# A helical minibinder against Cu-Zn superoxide dismutase

The starting design was a 74-residue minibinder that laid its first helix across a surface, made mostly of loops, on Cu-Zn superoxide dismutase from Pseudomonadota. All structures and changes in binding described here were computed from modelled interfaces rather than measured.

Target sequence: MRLTALALSFGLIAAATAAHASIAQAATAELKGADGKTLGTATLTEAPHGVLLRIEAKGLTPGWHGLHFHEKGDCGTPDFKSAGAHVHTTTAVVHGLLNPAGNDNGDLPNLFATADGSATAELFSPLVSLNGAGGRPALLDADGSSIVVHASPDDYKTQPIGGAGARVACGVVK

Starting binder sequence: YSLAQRKKLGFDIYDAYQVAAEDVSDAKLEAKRKLAAGKEAKGDVEQKMKDDIAQAIKKFLEKKEKHIKKFLAQ

Predicted structure:
Amino acid sequence: MRLTALALSFGLIAAATAAHASIAQAATAELKGADGKTLGTATLTEAPHGVLLRIEAKGLTPGWHGLHFHEKGDCGTPDFKSAGAHVHTTTAVVHGLLNPAGNDNGDLPNLFATADGSATAELFSPLVSLNGAGGRPALLDADGSSIVVHASPDDYKTQPIGGAGARVACGVVK
Amino acid sequence: YSLAQRKKLGFDIYDAYQVAAEDVSDAKLEAKRKLAAGKEAKGDVEQKMKDDIAQAIKKFLEKKEKHIKKFLAQ
Repeated sequence: MRLTALALSFGLIAAATAAHASIAQAATAELKGADGKTLGTATLTEAPHGVLLRIEAKGLTPGWHGLHFHEKGDCGTPDFKSAGAHVHTTTAVVHGLLNPAGNDNGDLPNLFATADGSATAELFSPLVSLNGAGGRPALLDADGSSIVVHASPDDYKTQPIGGAGARVACGVVK
Repeated sequence: YSLAQRKKLGFDIYDAYQVAAEDVSDAKLEAKRKLAAGKEAKGDVEQKMKDDIAQAIKKFLEKKEKHIKKFLAQ
């Protein structure tokens, strides 16, 4: 009689822990162009020391494009300015992955579009988190976040956006 | 004023600055593209760039003033 009650208790504990294990370890963004049409997707995975992202997009002009996390989950067309500035924890922001003083949490390597306008890349950011892990700013906070593709390359040094120019695609991180 | 109120003001002004800096960058890139194409008079291209930059600065100053007024009214 006591052994059957223990077996049921272990089963209920395992089921309860499985039901409570749903902390977001992944997110997605649907990338939209200025006309509101979908250009592609980004898939974000929480990693021990940052966020791994995979981007698959079409309809970009050939060449390198600046790519950044923006602080608001709002991709208002046509200019995506509603996404706000890059993700940042201070007003003393120094942009650039190649800047010795760089502290721009939204910094990412450039995205390359091939001659047919398609881009596929896997990129890593050690500067953000999905949910605040490691004290890094959370991409899934109350205001949300977005991924923004710029018209021109980020030169990794010029303030405040690497000279990357206008926003050409935007996706809300969900 | 609290620390949180001062931080929010600083973040709001920085966000307006980054948008304005992006508009300035875009105006310069557009002018460079038009000059390379050679289909418009150089003086007209340069004047359009100046006007666009001036408008970006004006929009920034207007946003900054609004944020400061909202902050002071707290």

At one end of the interface, binder Phe11 and Tyr14 rested on the target loop running from His88 to Val93. In the middle, binder Asp15 lay near target Glu71, and binder Gln18 reached target Ala85 and His86. Further along, binder Glu22 and Asp23 formed salt bridges with target Arg167 and Lys81, respectively, and binder Asp26 touched target Ala166.

## The acidic face of the first helix

The first candidate, Asp26Val, came out ahead of the start in the prediction. Where aspartate had touched only target Ala166, valine lay against Gly165 as well, although binder Gln18 lost its hydrogen bond to the backbone of target His86. A glycine and an alanine offer no charged partner, so a compact, uncharged side chain probably suited them better. Val26 was carried forward.

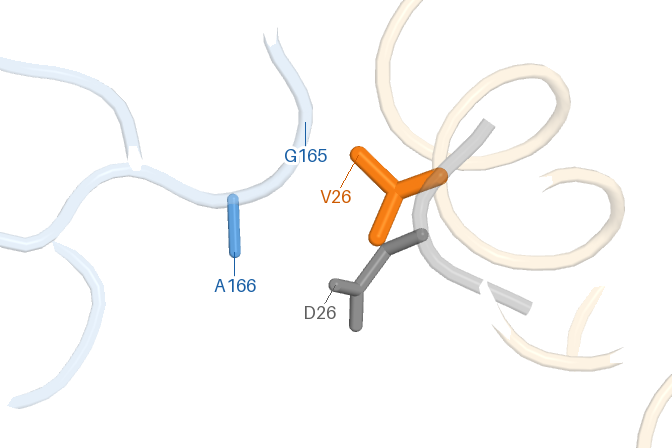
Asp26Val beside target Gly165 and Ala166, with the old side chain in gray, the new one in orange and target residues in blue. Dashes in these pictures mark polar contacts in a single prediction; only those that persist from model to model count as bonds in the text.

Asp15Glu was predicted to be deleterious relative to the best design so far. The longer side chain reached target Gly84 and formed a salt bridge with Lys72, but its negative charge remained close to target Glu71. The new pairing apparently did not repay the cost of fitting a larger acid there.

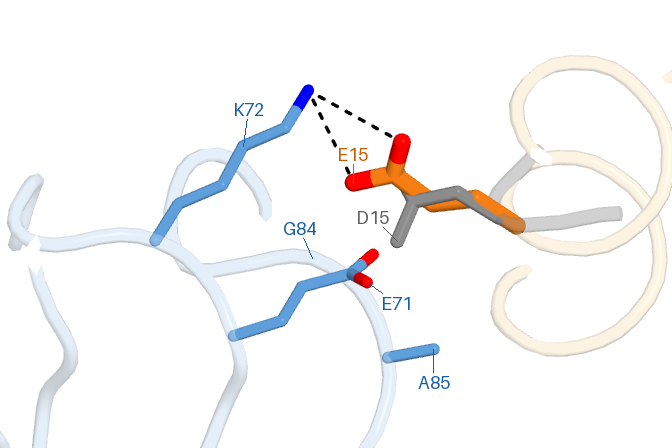
Asp15Glu among target Glu71, Lys72, Gly84 and Ala85.

Glu22Trp fell far behind in the prediction. Glutamate had rested on target Ile161 and paired with Arg167, whereas the tryptophan variant could not be placed reliably on the target. Either the missing charge or the bulky ring could have been responsible.

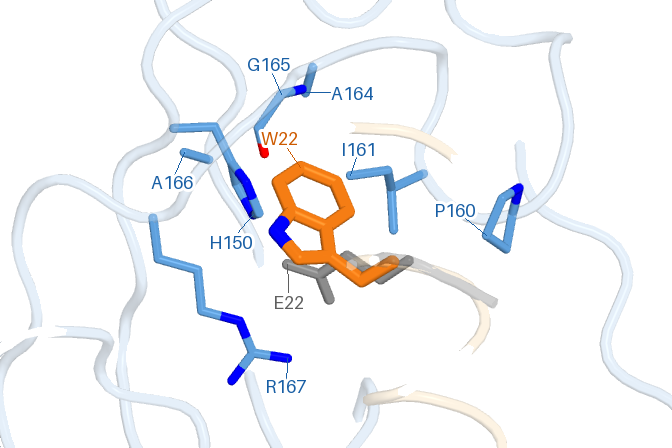
Glu22Trp laid onto the earlier design's pose, near target His150, Ile161 and Arg167.

Val26Arg was predicted to be strongly deleterious. Valine had fitted against target Gly165 and Ala166, but with arginine no dependable binding arrangement emerged. A long, positive side chain may have been hard to accommodate against this loop, which also carried target Arg167.

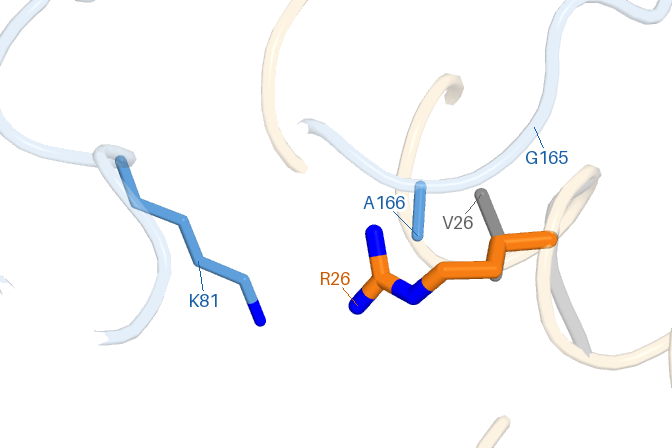
Val26Arg laid onto the earlier design's pose, with target Lys81, Gly165 and Ala166.

The prediction for Asp15Ser was beneficial. Serine removed the negative charge beside target Glu71 and hydrogen-bonded to both Glu71 and His88. A small hydroxyl group can donate a hydrogen bond to a carboxylate, so a likely repulsion seems to have become an attraction. Ser15 joined Val26 in the best design so far.

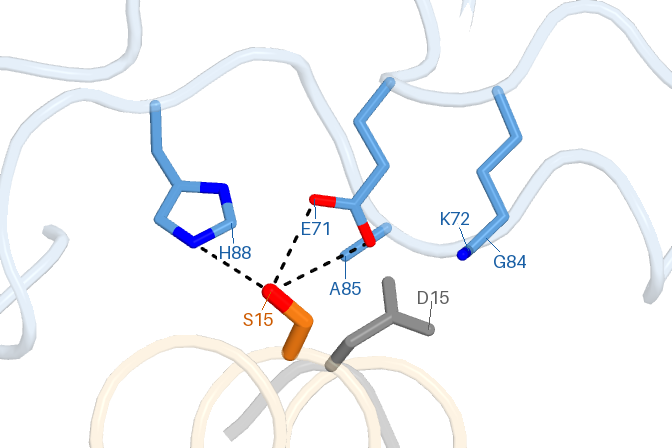
Asp15Ser with target Glu71, Lys72 and His88.

## Around target His88 and Glu71

Phe11Ile came out far behind in the prediction. The phenylalanine ring had spanned target His88, Thr89 and Thr90, while isoleucine reached only His88, and binder Ser15 lost its hydrogen bond to that histidine. Hydrophobicity alone appeared insufficient without the reach to cover the loop.

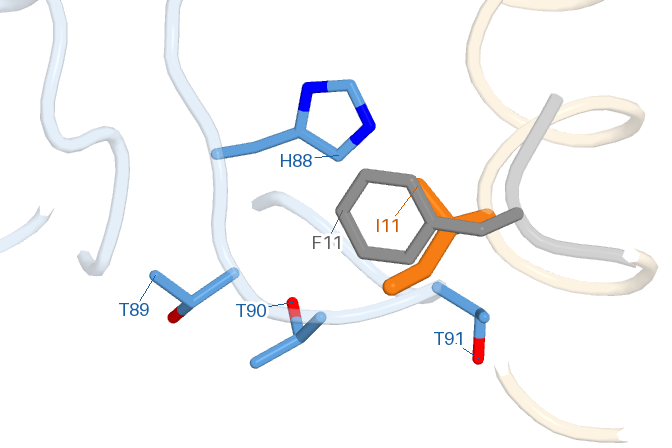
Phe11Ile against target His88, Thr89, Thr90 and Thr91.

Phe11Ser was predicted to be strongly deleterious too. Serine only grazed target His88, leaving the threonines uncovered, and the bond from binder Ser15 to His88 again disappeared. This supported the idea that position 11 needed a long nonpolar side chain.

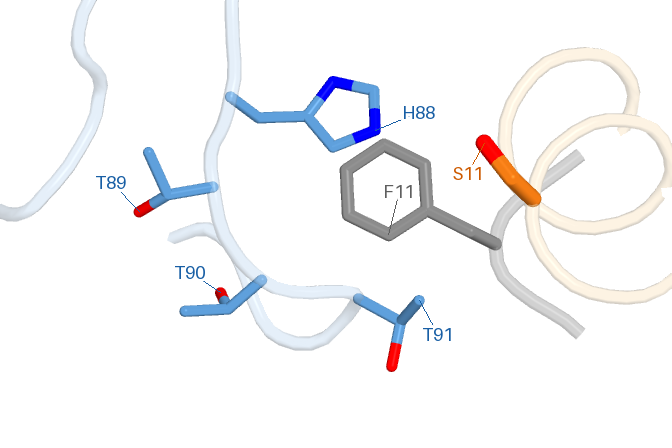
Phe11Ser beside the target loop from His88 to Thr91.

With Ser15Tyr, the candidate dropped far behind in the prediction. Tyrosine gave up serine's bonds to target Glu71 and His88, instead lying on Gly84 and Ala85 and bonding to the backbone of Lys81. The binder shifted, and its Phe11 and Tyr14 lost part of their hold on the target loop. The ring was probably too large for the space serine had occupied.

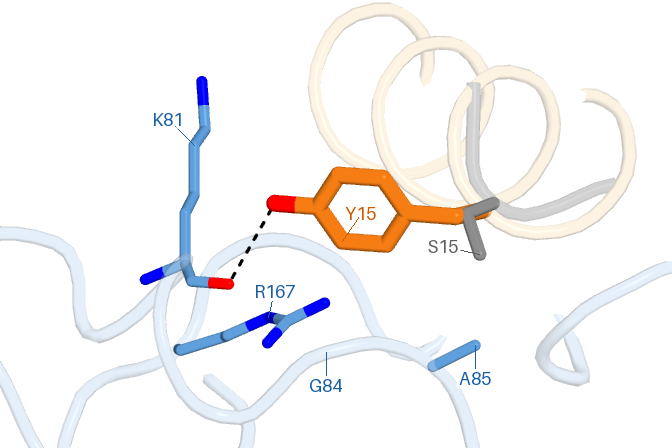
Ser15Tyr with the old binder laid onto the new pose, near target Lys81, Gly84 and Ala85.

Ser15Thr was predicted to be deleterious. Threonine kept the hydrogen bond to target His88 but touched Glu71 without bonding to it. Its extra methyl group may have prevented the hydroxyl from serving both partners.

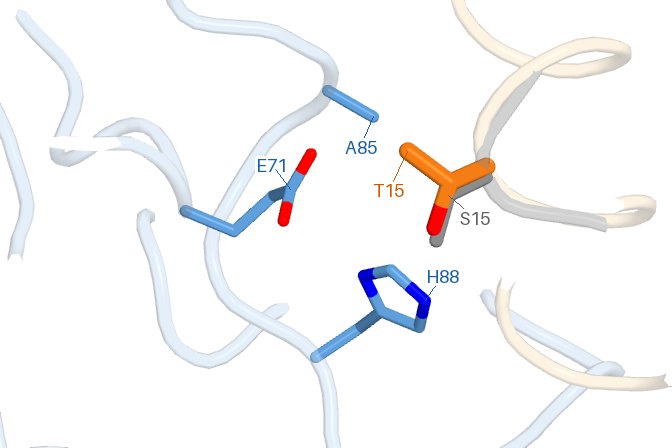
Ser15Thr with target Glu71, Ala85 and His88.

## The two flanks of the interface

Val26Asn was neutral in the prediction, and valine stayed. Asparagine retained contact with target Gly165 but not Ala166; elsewhere, binder Ser15 lost its bond to target His88. Since valine and asparagine both served, while aspartate and arginine fared worse, modest size and lack of charge seemed to matter more here than hydrophobicity.

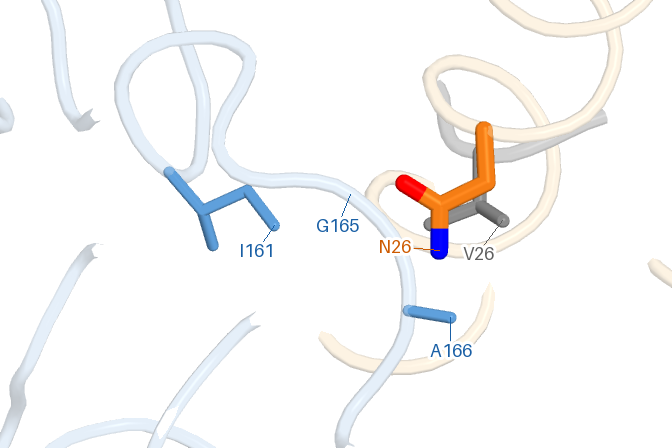
Val26Asn near target Ile161, Gly165 and Ala166.

Ser15Asn finished far behind the best design so far in the prediction. The amide bonded to target Glu71 but not to His88. The His88 bond had also vanished in the neutral Val26Asn candidate, so its loss alone did not explain so large a penalty; the greater bulk of asparagine may have contributed.

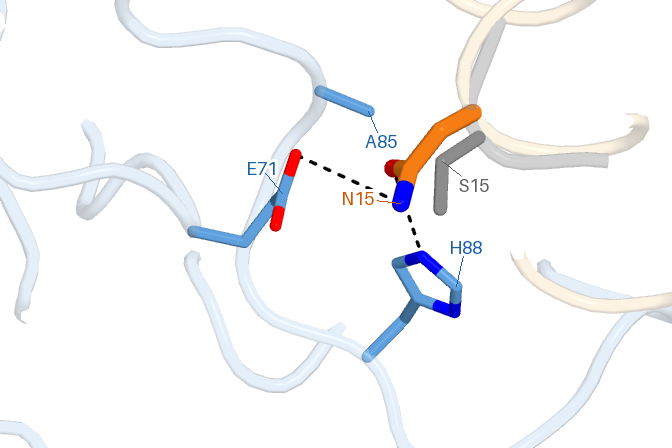
Ser15Asn beside target Glu71, Ala85 and His88.

Phe11Met was predicted to be neutral, so phenylalanine was retained. Methionine covered target His88, Thr89 and Thr90, just as the ring had. Set beside isoleucine and serine, it suggested that this site needed nonpolar reach but not necessarily an aromatic ring.

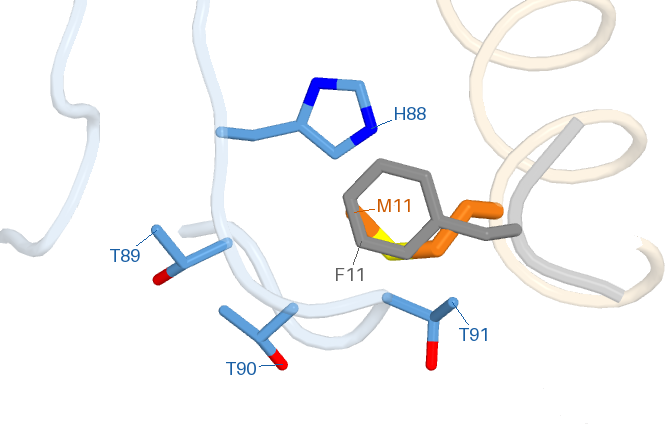
Phe11Met along target His88, Thr89, Thr90 and Thr91.

For Ser25Tyr, the predicted effect was strongly deleterious. Serine had only brushed target Pro160, whereas tyrosine lay against Thr158 and Gly163. At the other end of the interface, binder Tyr14 and Ser15 lost their hydrogen bonds to target Val93 and His88, respectively. Making room for the ring may have disturbed the fit further along the helix.

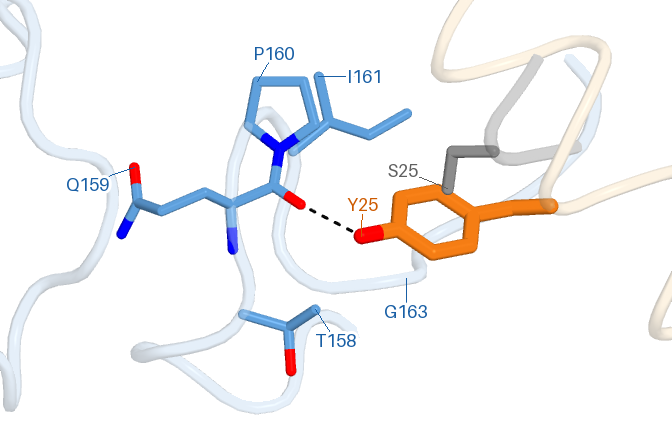
Ser25Tyr beside target Thr158, Pro160 and Gly163.

## The middle of the interface and its margins

Gln18Leu came out ahead in the prediction. In the best design so far, glutamine had made only glancing contact with target Ala85, Val93 and Pro160; leucine settled against Ala85 and His88. A nonpolar side chain probably suited the alanine methyl and histidine ring better than an amide without a hydrogen-bond partner. Leu18 was carried forward with Ser15 and Val26.

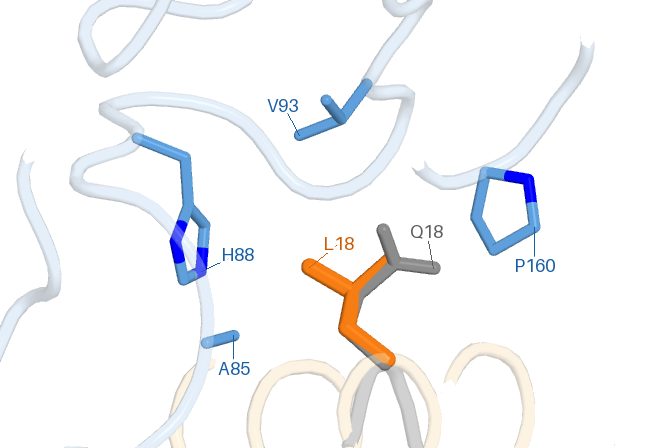
Gln18Leu among target Ala85, His88, Val93 and Pro160.

Asp23Phe was predicted to be highly deleterious. The salt bridge to target Lys81 was gone, and phenylalanine found no consistent partner. The binder also moved, taking its Ala21 away from target Pro160, which suggested that the charge pair had helped to position the helix.

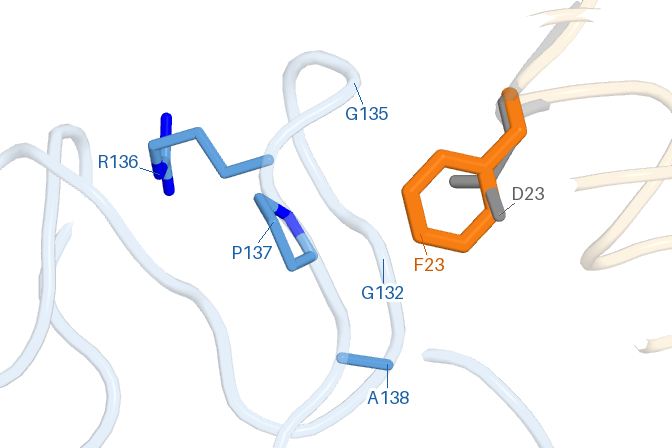
Asp23Phe with the old binder laid onto the new pose, showing target Gly135, Arg136 and Pro137.

Tyr14Gln came out behind in the prediction. Glutamine still touched target Thr91 and Val93, but lacked tyrosine's contact with His88 and its hydrogen bond to the Val93 backbone. Tyrosine likely suited this loop by combining a broad ring with a polar tip.

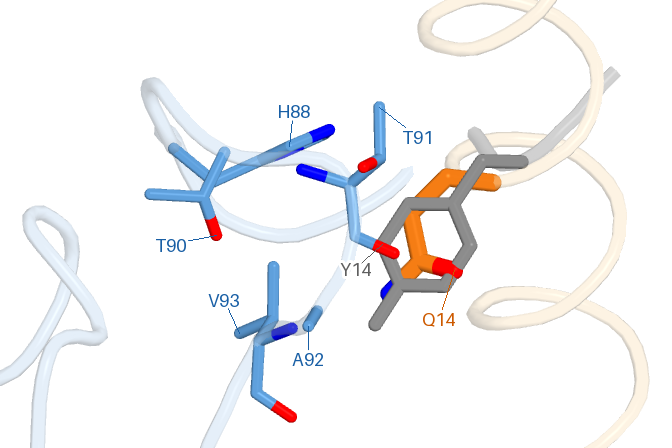
Tyr14Gln against target His88, Thr91 and Val93.

Val19Met came out level in the prediction and was not kept. Methionine preserved valine's contacts with target Gly84 and Ala85 and extended to Lys81 and Arg167. The contacts did not explain why this wider reach brought no gain.

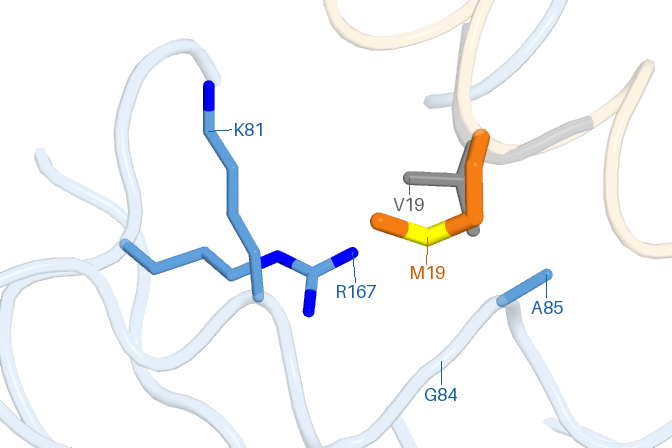
Val19Met with target Lys81, Gly84, Ala85 and Arg167.

Arg33Tyr was predicted to be strongly deleterious. Arginine had hydrogen-bonded to target Ser152 at the edge of the interface, and with tyrosine the binder's placement became uncertain. The rigid ring may have been unable to reproduce that long polar reach, though no reliable structure was available to show this.

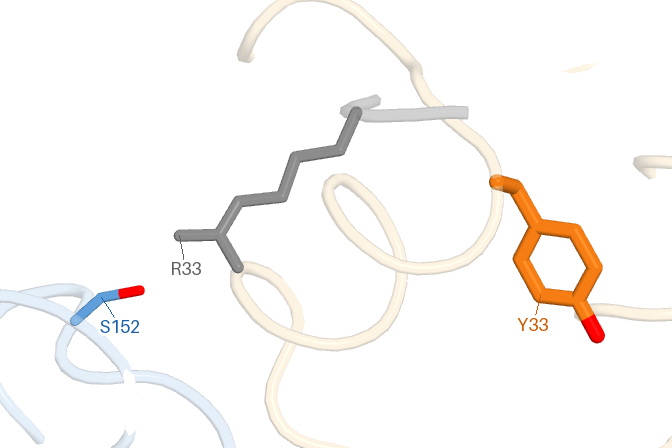
Arg33Tyr laid onto the earlier design's pose, beside target Ser152.

## The interface as a whole

The best design overall was Asp15Ser+Gln18Leu+Asp26Val, which came out far ahead of the start in the prediction and had a confidently modelled interface.

Final binder sequence: YSLAQRKKLGFDIYSAYLVAAEDVSVAKLEAKRKLAAGKEAKGDVEQKMKDDIAQAIKKFLEKKEKHIKKFLAQ

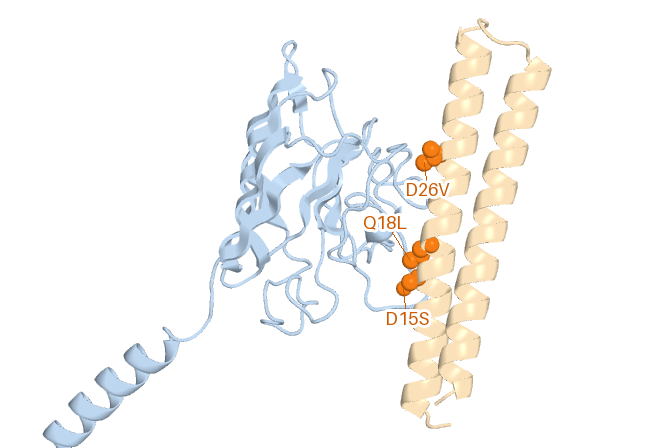
The whole final complex, with the target in pale blue, the binder in pale orange and the side chains of Asp15Ser+Gln18Leu+Asp26Val as orange spheres.

Against this target, the predictions favored a helix that covered the region around target His88 with phenylalanine or methionine at binder position 11, tyrosine at 14 and leucine at 18. At binder position 15 they preferred serine, small enough to fit while bonding to target Glu71 and His88. They also favored keeping binder Glu22 and Asp23 opposite target Arg167 and Lys81, and binder Arg33 within reach of target Ser152. Binder position 26 did best with a compact, uncharged residue, while 19 accepted valine or methionine.

The substitutions to avoid, by the same predictions, were shorter side chains at binder positions 11 and 14, an acid or anything larger than serine at 15, a charge at 26, and aromatic rings at 22, 23, 25 or 33.